A nanobody against the zinc chelation protein SecC

The target is the zinc chelation protein SecC from Gammaproteobacteria, possibly a single domain of it: MTPDAIDSDVKKLIELLGTNTMPVYLDVKPEPYSQVVGCFPAVKEKISRDGGTQELGWQIWKTDIIVEAEFHAVWKSPDGKLIDITPKQISVPRILFLPAPGEKYNGSQVDNIRINITQNRLVDDFVEISKAIFRIENKGDRAFEYELKLNGQEAHIHETLNQMKTALYVMIMQGLSRNSPCFCQSGKKYKHCHGNKLDKALNRI

The starting binder is a nanobody of 113 residues: DVQLQASGGGSVQAGGSLRLSCVASQNISKFFLMGWYRQVPGSQRERVALIFQNITAYAGSVEGRFTISRDNAKNSIYLQMNNLKPEDSAVYYCRAENFREYWGQGTQVTVSS

Predicted complex (target, then binder):
């Protein structure tokens, strides 16, 4: 969700992003021709219709477990006002936006940047699984396409990663840790079960 | 395409109970995650309860009072809400997720003092 304030968690993410710009809250006013996942085409269309320019940056989200930056484009009106014209999956009246004037968009998808804001190391695993999902979804030429097309092996891995991400999320919301029983009901602790497999895949051990 | 329809809201006195239902247009066994969220006008939507397979999670403010359950035969999830408080007043939305996220239209719950 949109952060209520620029708190210490948000400031840490901004510092990590290194844009040397100030974050700003701006209004979300979706255009009829815009779609949830289509900020770049929507801004291009807005400019062709109404003038102005594209402003690149990061929209910033906060949950109870992470702060997250999502690469994004907003419309800058001819009189200099920033407006987000892209609808959100859950309607919000405003976003927190960090301008990134040194960035360029080359047409490929850009992964979100996430920081664990808790003391729970399961959240670190959740972040790593999210990165793995992005990598399989956007491998090679897929990063330039909206429609996801996977072969049978890739589809299986993708489904497994998504199920693991979901399992971790529910464990975290339950207040469980890496020392808790694994979601797969093996009878082992997560850290000795699926957590061990993840640790090996991430070269932690 | 997946449709979720939430129902069972209404007005109730503090200390009362309500049971919310969410019916899916498709077999709910195909979803990884299902749950209930709520939103008060002018505030962000907040998580209330989640269910994944045999594990559940609750917001701290509702734990011990609310119970999420699933009935695969009826393609439904439920939220049993007991000992309702005025601060539980909100629009309640059901959510289902596999590779995509699906939301119901919501059902209003109003708890009077």
């Amino acid at each position: 969700m949109t952060p209520d304030a620029i708190d210490s968690d948000v400031k840490k993410l901004i510092e990590l992003l290194g844009t040397n710009t100030m974050p700003v809250y701006l209004d979300v006013k979706p255009e009829p021709y815009s779609q949830v996942v289509g900020c770049f085409p929507a801004v291009k269309e807005k400019i062709s219709r109404d003038g102005g320019t594209q402003e690149l940056g990061w929209q910033i989200w906060k949950t109870d477990i992470i702060v997250e930056a999502e690469f994004h484009a907003v419309w800058k009106s001819p009189d200099g006002k920033l407006i987000d014209i892209t609808p959100k999956q859950i309607s919000v009246p405003r976003i927190l936006f960090l301008p990134a004037p040194g960035e360029k968009y080359n047409g490929s998808q850009v992964d979100n940047i996430r920081i664990n804001i808790t003391q729970n190391r399961l959240v670190d695993d959740f972040v790593e699984i999210s990165k793995a999902i992005f990598r399989i979804e956007n491998k090679g030429d897929r990063a330039f396409e909206y429609e996801l097309k996977l072969n049978g092996q890739e589809a299986h891995i993708h489904e497994t990663l998504n199920q693991m991400k979901t399992a971790l999320y529910v464990m975290i919301m339950q207040g469980l840790s890496r020392n808790s029983p694994c979601f797969c009901q093996s009878g082992k602790k997560y850290k000795h079960c699926h957590g061990n497999k993840l640790d090996k895949a991430l070269n932690r051990i | 395409d997946v449709q979720l329809q939430a129902s069972g809201g209404g007005s109730v006195q503090a200390g009362g109970s309500l049971r919310l239902s969410c019916v899916a247009s498709q077999n709910i066994s195909k979803f990884f995650l299902m749950g209930w969220y709520r939103q008060v006008p002018g505030s962000q939507r907040e998580r209330v309860a989640l269910i994944f397979q045999n594990i559940t999670a609750y917001a701290g403010s509702v734990e011990g009072r609310f119970t999420i359950s699933r009935d695969n035969a009826k393609n439904s999830i439920y939220l049993q809400m007991n000992n309702l408080k005025p601060e539980d007043s909100a629009v309640y939305y059901c959510r289902a997720e596999n590779f995509r996220e699906y939301w119901g239209q919501g059902t209003q719950v109003t708890v009077s003092s």

Numbering runs sequentially along each chain and follows no antibody convention. All structures and binding outcomes here are computed by a model, and nothing has been measured experimentally.

The site centres on a helical stretch of the target from Asn162 to Gln174. The nanobody's CDR1 lies against the earlier part with Phe32 and Leu33, joined by Phe99 of CDR3. CDR2 covers the middle and far end with Leu50, Phe52, Ile55, Thr56 and Ala57. Target loops extend the site: the binder's Gln44 meets the amino terminus, its Arg47 forms a salt bridge with Asp64, and its Glu101 and Trp103 meet Gln89 and Ile90. Each candidate carries a binder substitution and is compared with the baseline, the best design up to that point.

F99W ranks worse than the starting design. The binder's Phe99 rests against the target's His158, Glu159 and Asn162, whereas with tryptophan the model cannot place the nanobody reliably. The larger ring may not fit the same spot.

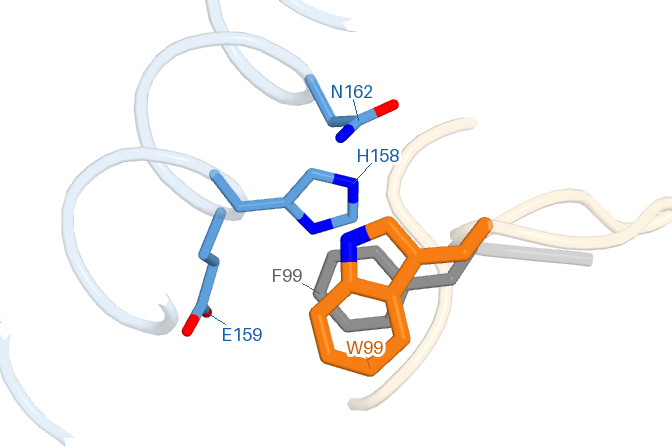
F99W beside the target's His158, Glu159 and Asn162, with the old side chain gray, the new one orange and target residues blue. Each close-up shows one of several predicted models, with close polar atoms joined by dashes; only those that persist from model to model count as bonds in the text.

With F52V, predicted affinity is much lower. Phe52 of CDR2 spreads over the target's Thr166, Ala167 and Val170, and the variant has no dependable docking. These small side chains offer a surface suited to a flat ring, which valine is probably too short to cover.

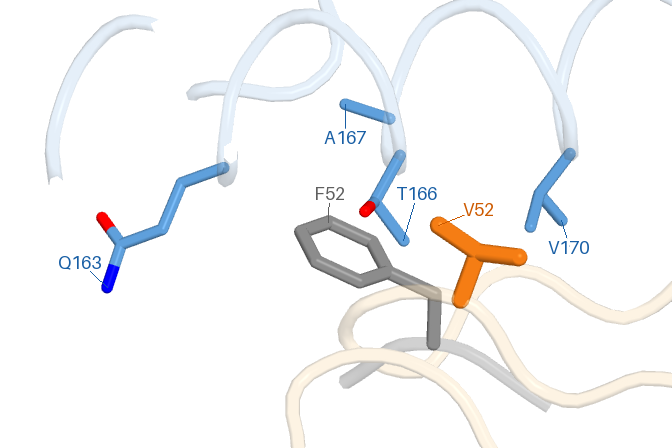
F52V laid onto the baseline pose, with the target's Gln163, Thr166, Ala167 and Val170.

A57M ranks worse. The binder's Ala57 touches the target's Met173, and with methionine the binding mode becomes uncertain. Where a methyl group already reaches the target, a long side chain may have nowhere to go.

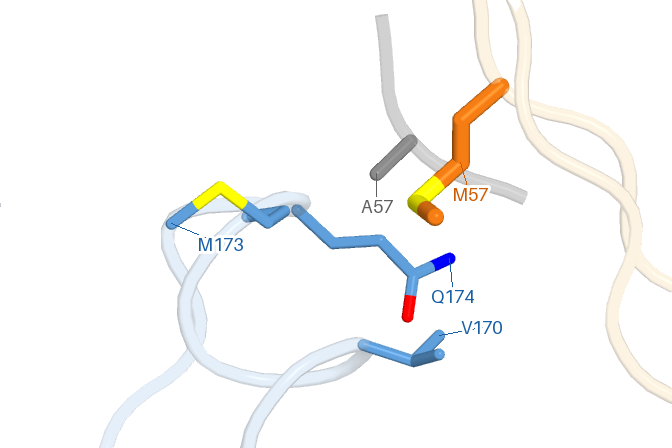
A57M near the target's Val170, Met173 and Gln174.

Predicted affinity is far lower for L33Y. Leu33 of CDR1 sits against the target's Thr166, and tyrosine leaves the model unsure of the complex. A rigid ring with a hydroxyl is plausibly a poor match for a space that leucine fits.

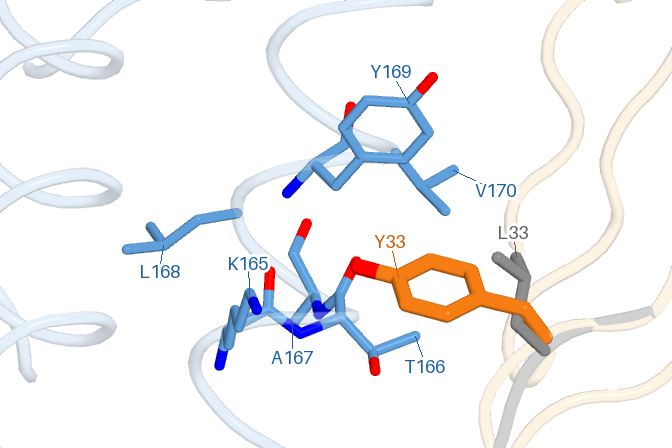
L33Y superposed on the baseline pose, alongside target residues Lys165 to Val170.

Q53K ranks about level with the baseline and is not kept. The binder's Gln53 has no persistent contact, and lysine only grazes the target's Gln163. This looks like a rim position, where the added charge has little to work with.

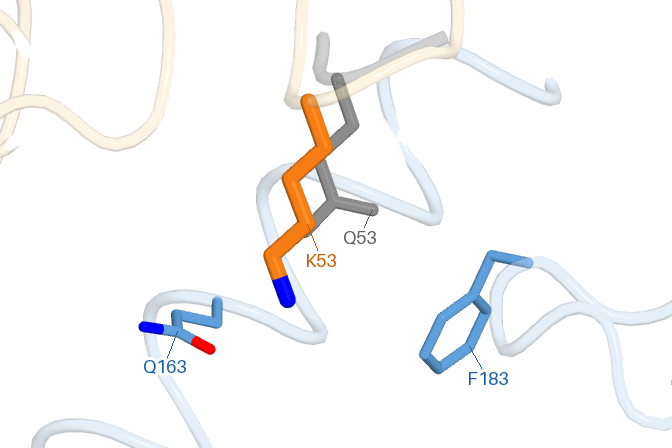
Q53K with the target's Gln163 and Phe183.

L50M ranks much worse. The binder's Leu50 leans on the target's Tyr169, but the methionine version finds no convincing orientation. Both residues are hydrophobic, so the difference probably lies in shape, methionine being longer, unbranched and more flexible.

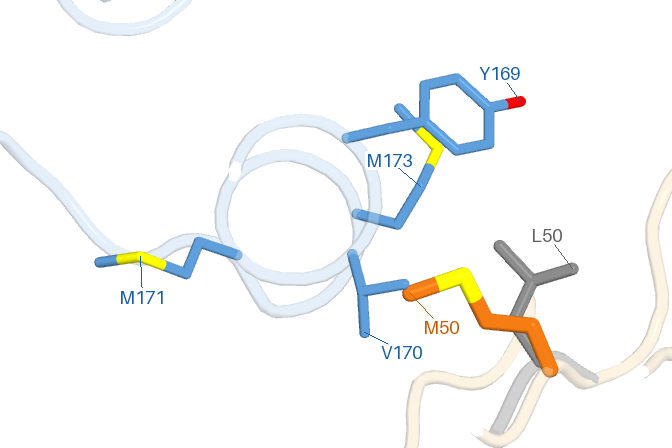
L50M overlaid on the baseline pose, with the target's Tyr169, Val170, Met171 and Met173.

For L33F, predicted affinity is again much lower. The contact between the binder's Leu33 and the target's Thr166 gives way to an unresolved docking. Since phenylalanine fares like tyrosine, the hydroxyl alone cannot explain the earlier result.

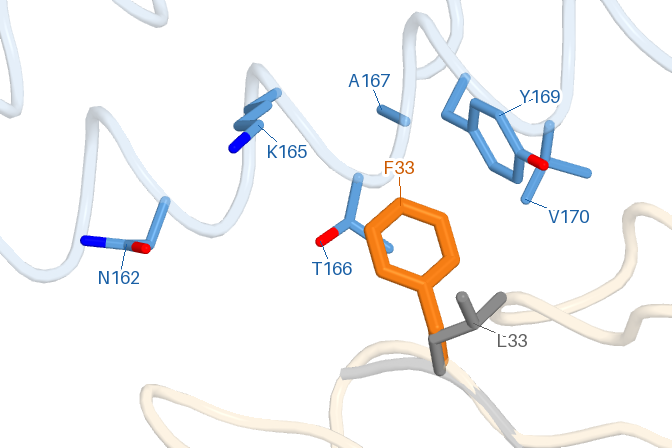
L33F laid onto the baseline pose, near the target's Asn162, Thr166, Tyr169 and Val170.

L50S ranks far worse, and the model cannot settle on a complex. A small polar serine would leave the target's Tyr169 without the hydrocarbon surface that the binder's Leu50 supplies, which is the likely cost.

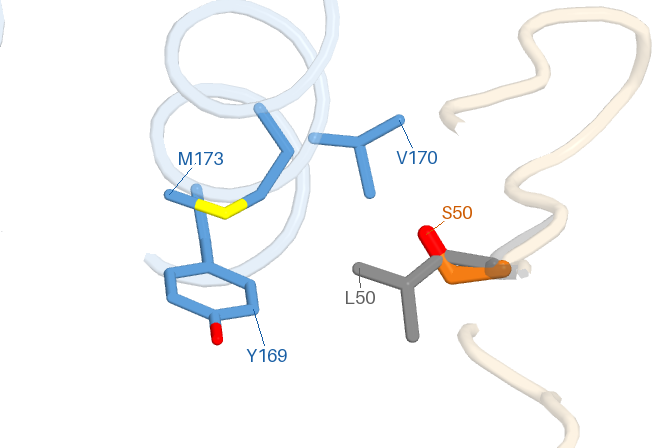
L50S placed on the baseline pose, facing the target's Tyr169, Val170 and Met173.

L50I has higher predicted affinity and becomes the baseline. Where leucine meets the target's Tyr169, isoleucine keeps that contact and adds Val170 and Met173. The two side chains are the same size, but isoleucine branches nearer the backbone, which apparently fits this hydrophobic patch more fully. Taken with methionine and serine, this suggests that the position needs both nonpolar bulk and a particular shape.

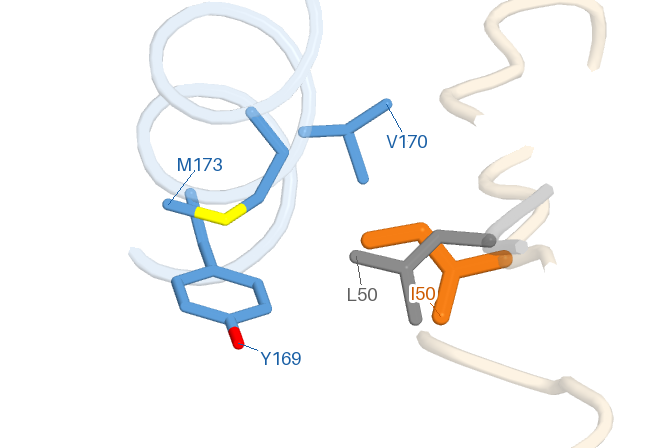
L50I against the target's Tyr169, Val170 and Met173.

M34L ranks much worse than this new baseline. The binder's Met34 has no regular contact with the target, yet with leucine the docking becomes unreliable. The contacts do not explain this. Position 34 commonly points into a nanobody's core, so an indirect effect on CDR1 is possible.

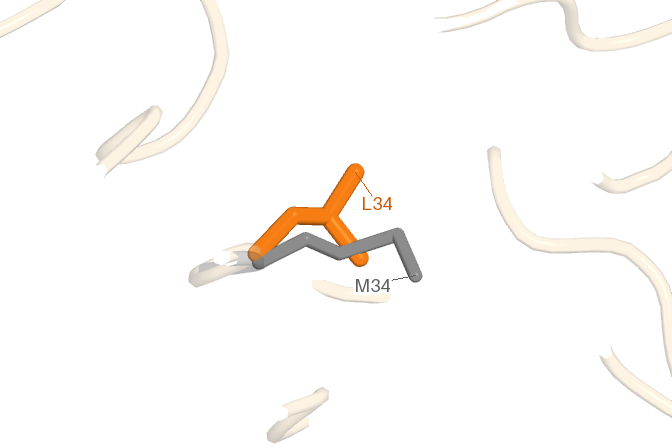
M34L laid onto the baseline pose, with no target residue close enough to be drawn.

With L33I, predicted affinity is far lower. In the current baseline the binder's Leu33 touches the target's Tyr169 as well as Thr166, while the isoleucine variant cannot be positioned with any assurance. The same exchange that helps at position 50 hurts here, so excess size cannot be the whole story at position 33.

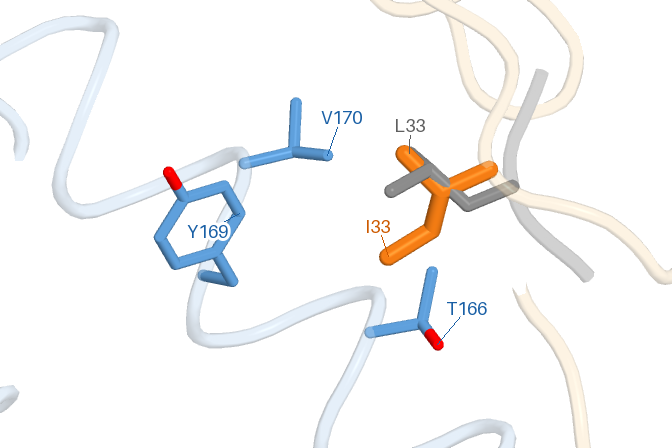
L33I beside the target's Thr166, Tyr169 and Val170.

T56W leaves the ranking essentially unchanged and is not carried forward. The binder's residue 56 hydrogen bonds to the target's Gln174 through its backbone, and that bond survives, as one would expect of an interaction that needs no side chain. Nearby, the binder's Phe52 loses the target's Val170 and its Ile55 loses Phe183, with no evident net cost.

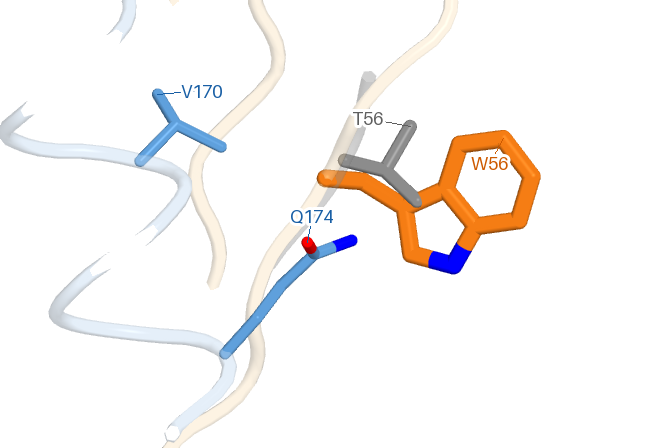
T56W near the target's Val170 and Gln174.

L33T ranks far worse. Threonine is shorter and more polar than the leucine that spans the target's Thr166 and Tyr169, and no trustworthy complex emerges. Larger, smaller and equally sized replacements have now all lost heavily, which points to a need for leucine's own shape.

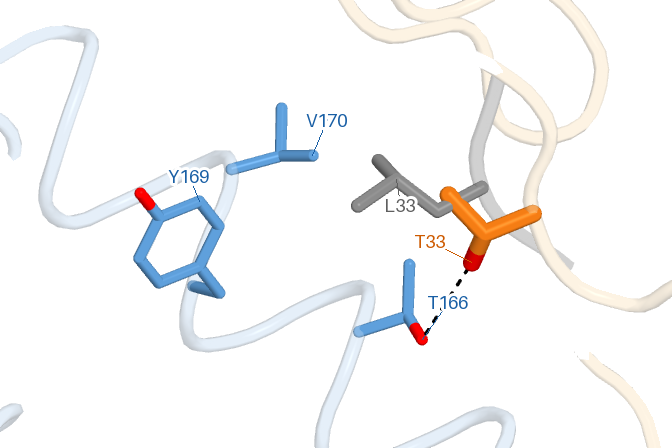
L33T with the target's Thr166, Tyr169 and Val170.

Predicted affinity is much lower with F52L. The binder's Phe52 covers the target's Thr166, Ala167 and Val170, and leucine, like valine, leaves the docking in doubt. Hydrophobicity alone seems insufficient, and the breadth of the ring is probably what counts.

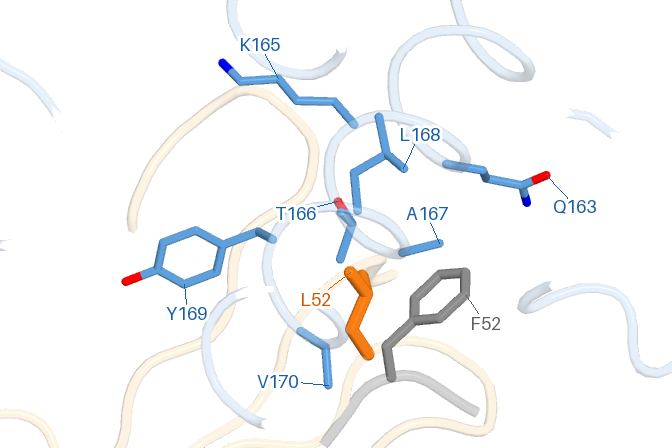
F52L superposed on the baseline pose, near the target's Gln163, Thr166, Ala167 and Val170.

F99D ranks much worse, with no well-defined binding mode. It removes the binder's ring from the target's His158, Glu159 and Asn162 and would put a negative charge near Glu159. Repulsion may contribute, but neutral tryptophan also loses, so phenylalanine's fit probably matters too.

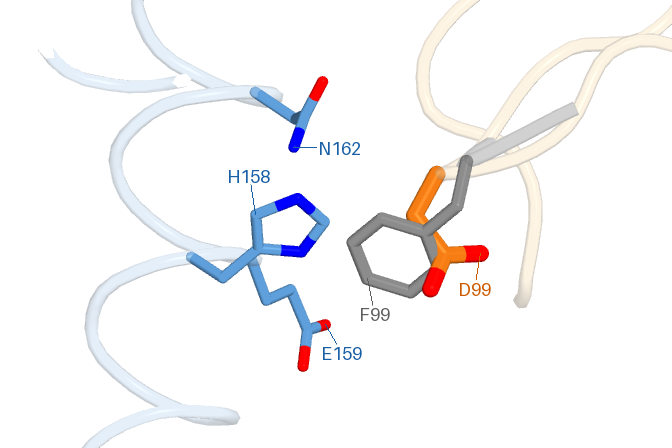
F99D beside the target's His158, Glu159 and Asn162.

E101K also has far lower predicted affinity. Glu101 of CDR3 lies against the target's Gln89, and after the charge reversal the model no longer docks the nanobody convincingly. Contact with a neutral glutamine does not explain so large an effect, though glutamate might help hold the binder's loop in shape.

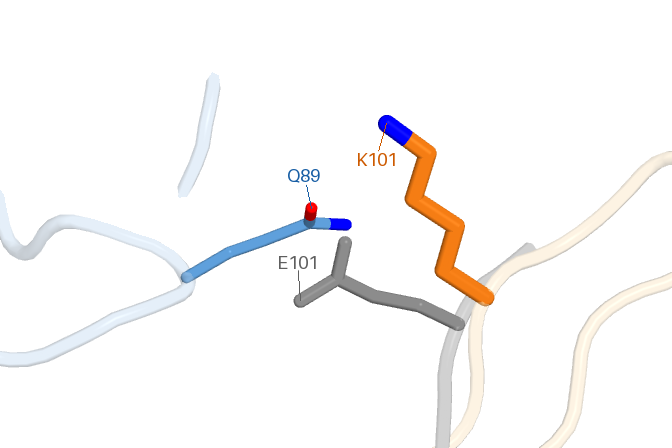
E101K next to the target's Gln89.

F32L ranks better and joins L50I in the baseline. The binder's Phe32 touches the target's Glu159, Asn162, Gln163 and Thr166, and leucine keeps all but Glu159. Elsewhere, the binder's Ile55 gains Ala167 and gives up Phe183, its Phe52 loses Val170, and its Phe99 loses Glu159. The improvement therefore does not come from extra contacts. A smaller side chain may let the nanobody sit more comfortably on this polar part of the helix.

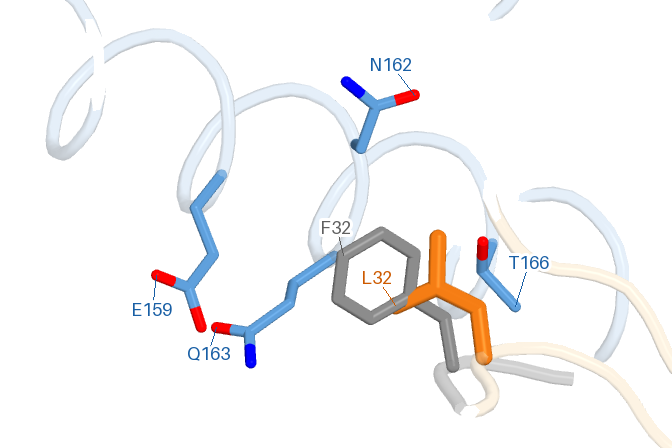
F32L with the target's Glu159, Asn162, Gln163 and Thr166.

With I55M, predicted affinity is higher, and the substitution is kept. Methionine retains isoleucine's contacts with the target's Ala167 and Val170 and also reaches Phe183. Its length and flexibility plausibly let it bridge the helix and that loop, and its sulfur is a good partner for an aromatic ring. The binder's Arg45 also picks up the target's Ile90, while its Asn54 loses a hydrogen bond to Gln185.

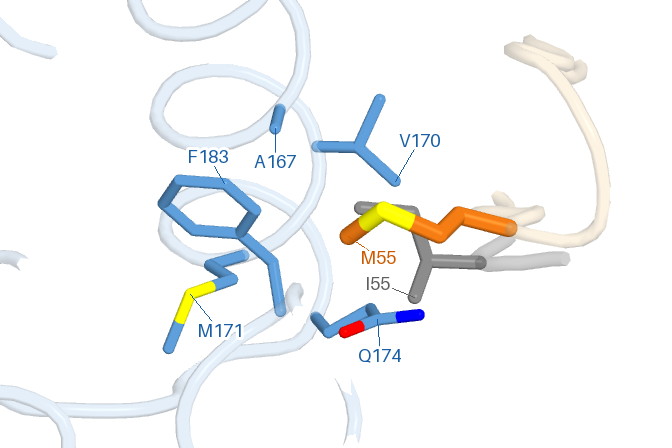
I55M among the target's Ala167, Val170, Met171, Gln174 and Phe183.

The best design overall carries F32L+L50I+I55M. It ranks far better than the start, and its interface is predicted with confidence.

Its sequence is: DVQLQASGGGSVQAGGSLRLSCVASQNISKFLLMGWYRQVPGSQRERVAIIFQNMTAYAGSVEGRFTISRDNAKNSIYLQMNNLKPEDSAVYYCRAENFREYWGQGTQVTVSS

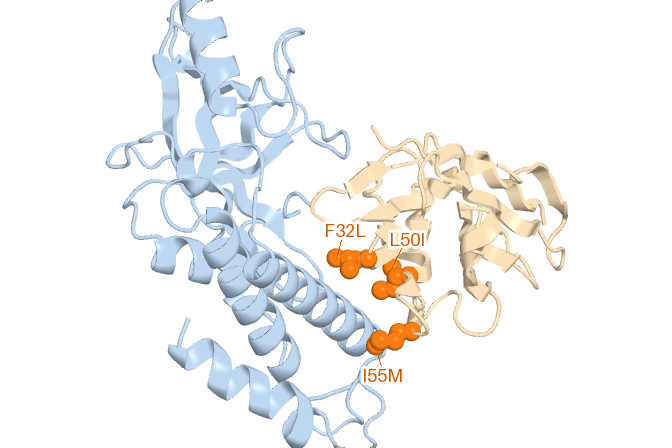
The whole final complex, with the target pale blue, the binder pale orange and the side chains that differ from the start shown as orange spheres.

For this target, the predictions favor closely fitted hydrophobic side chains along the helix from Asn162 to Gln174. On the binder, that means leucine at 32 against the target's Asn162, Gln163 and Thr166, and leucine at 33 against Thr166 and Tyr169. In CDR2 they favor isoleucine at 50 for the Tyr169, Val170 and Met173 patch, phenylalanine at 52 over Gln163, Thr166 and Ala167, methionine at 55 to reach Phe183, and a small residue at 57 beside Met173 and Gln174.

Around this core, the modelled complex keeps the backbone hydrogen bond from binder residue 56 to the target's Gln174, along with several framework contacts that no substitution tests. The binder's Arg47 pairs with Asp64 and hydrogen bonds to Tyr169, its Gln44 meets Met1 and Thr2, and its Arg45 and Trp103 touch Ile90. Binder positions 53 and 56 each tolerate the replacement tried, without predicted gain.

The predictions disfavor replacing the binder's Leu33, trading the ring at 52 for an aliphatic group, putting methionine or serine at 50, lengthening 57 and reversing the charge at 101. They also favor leaving Met34 and Phe99 alone, although neither is among the final design's steady contacts. Even conservative hydrophobic exchanges go both ways here, so each is best judged by the shape of the space it has to fill.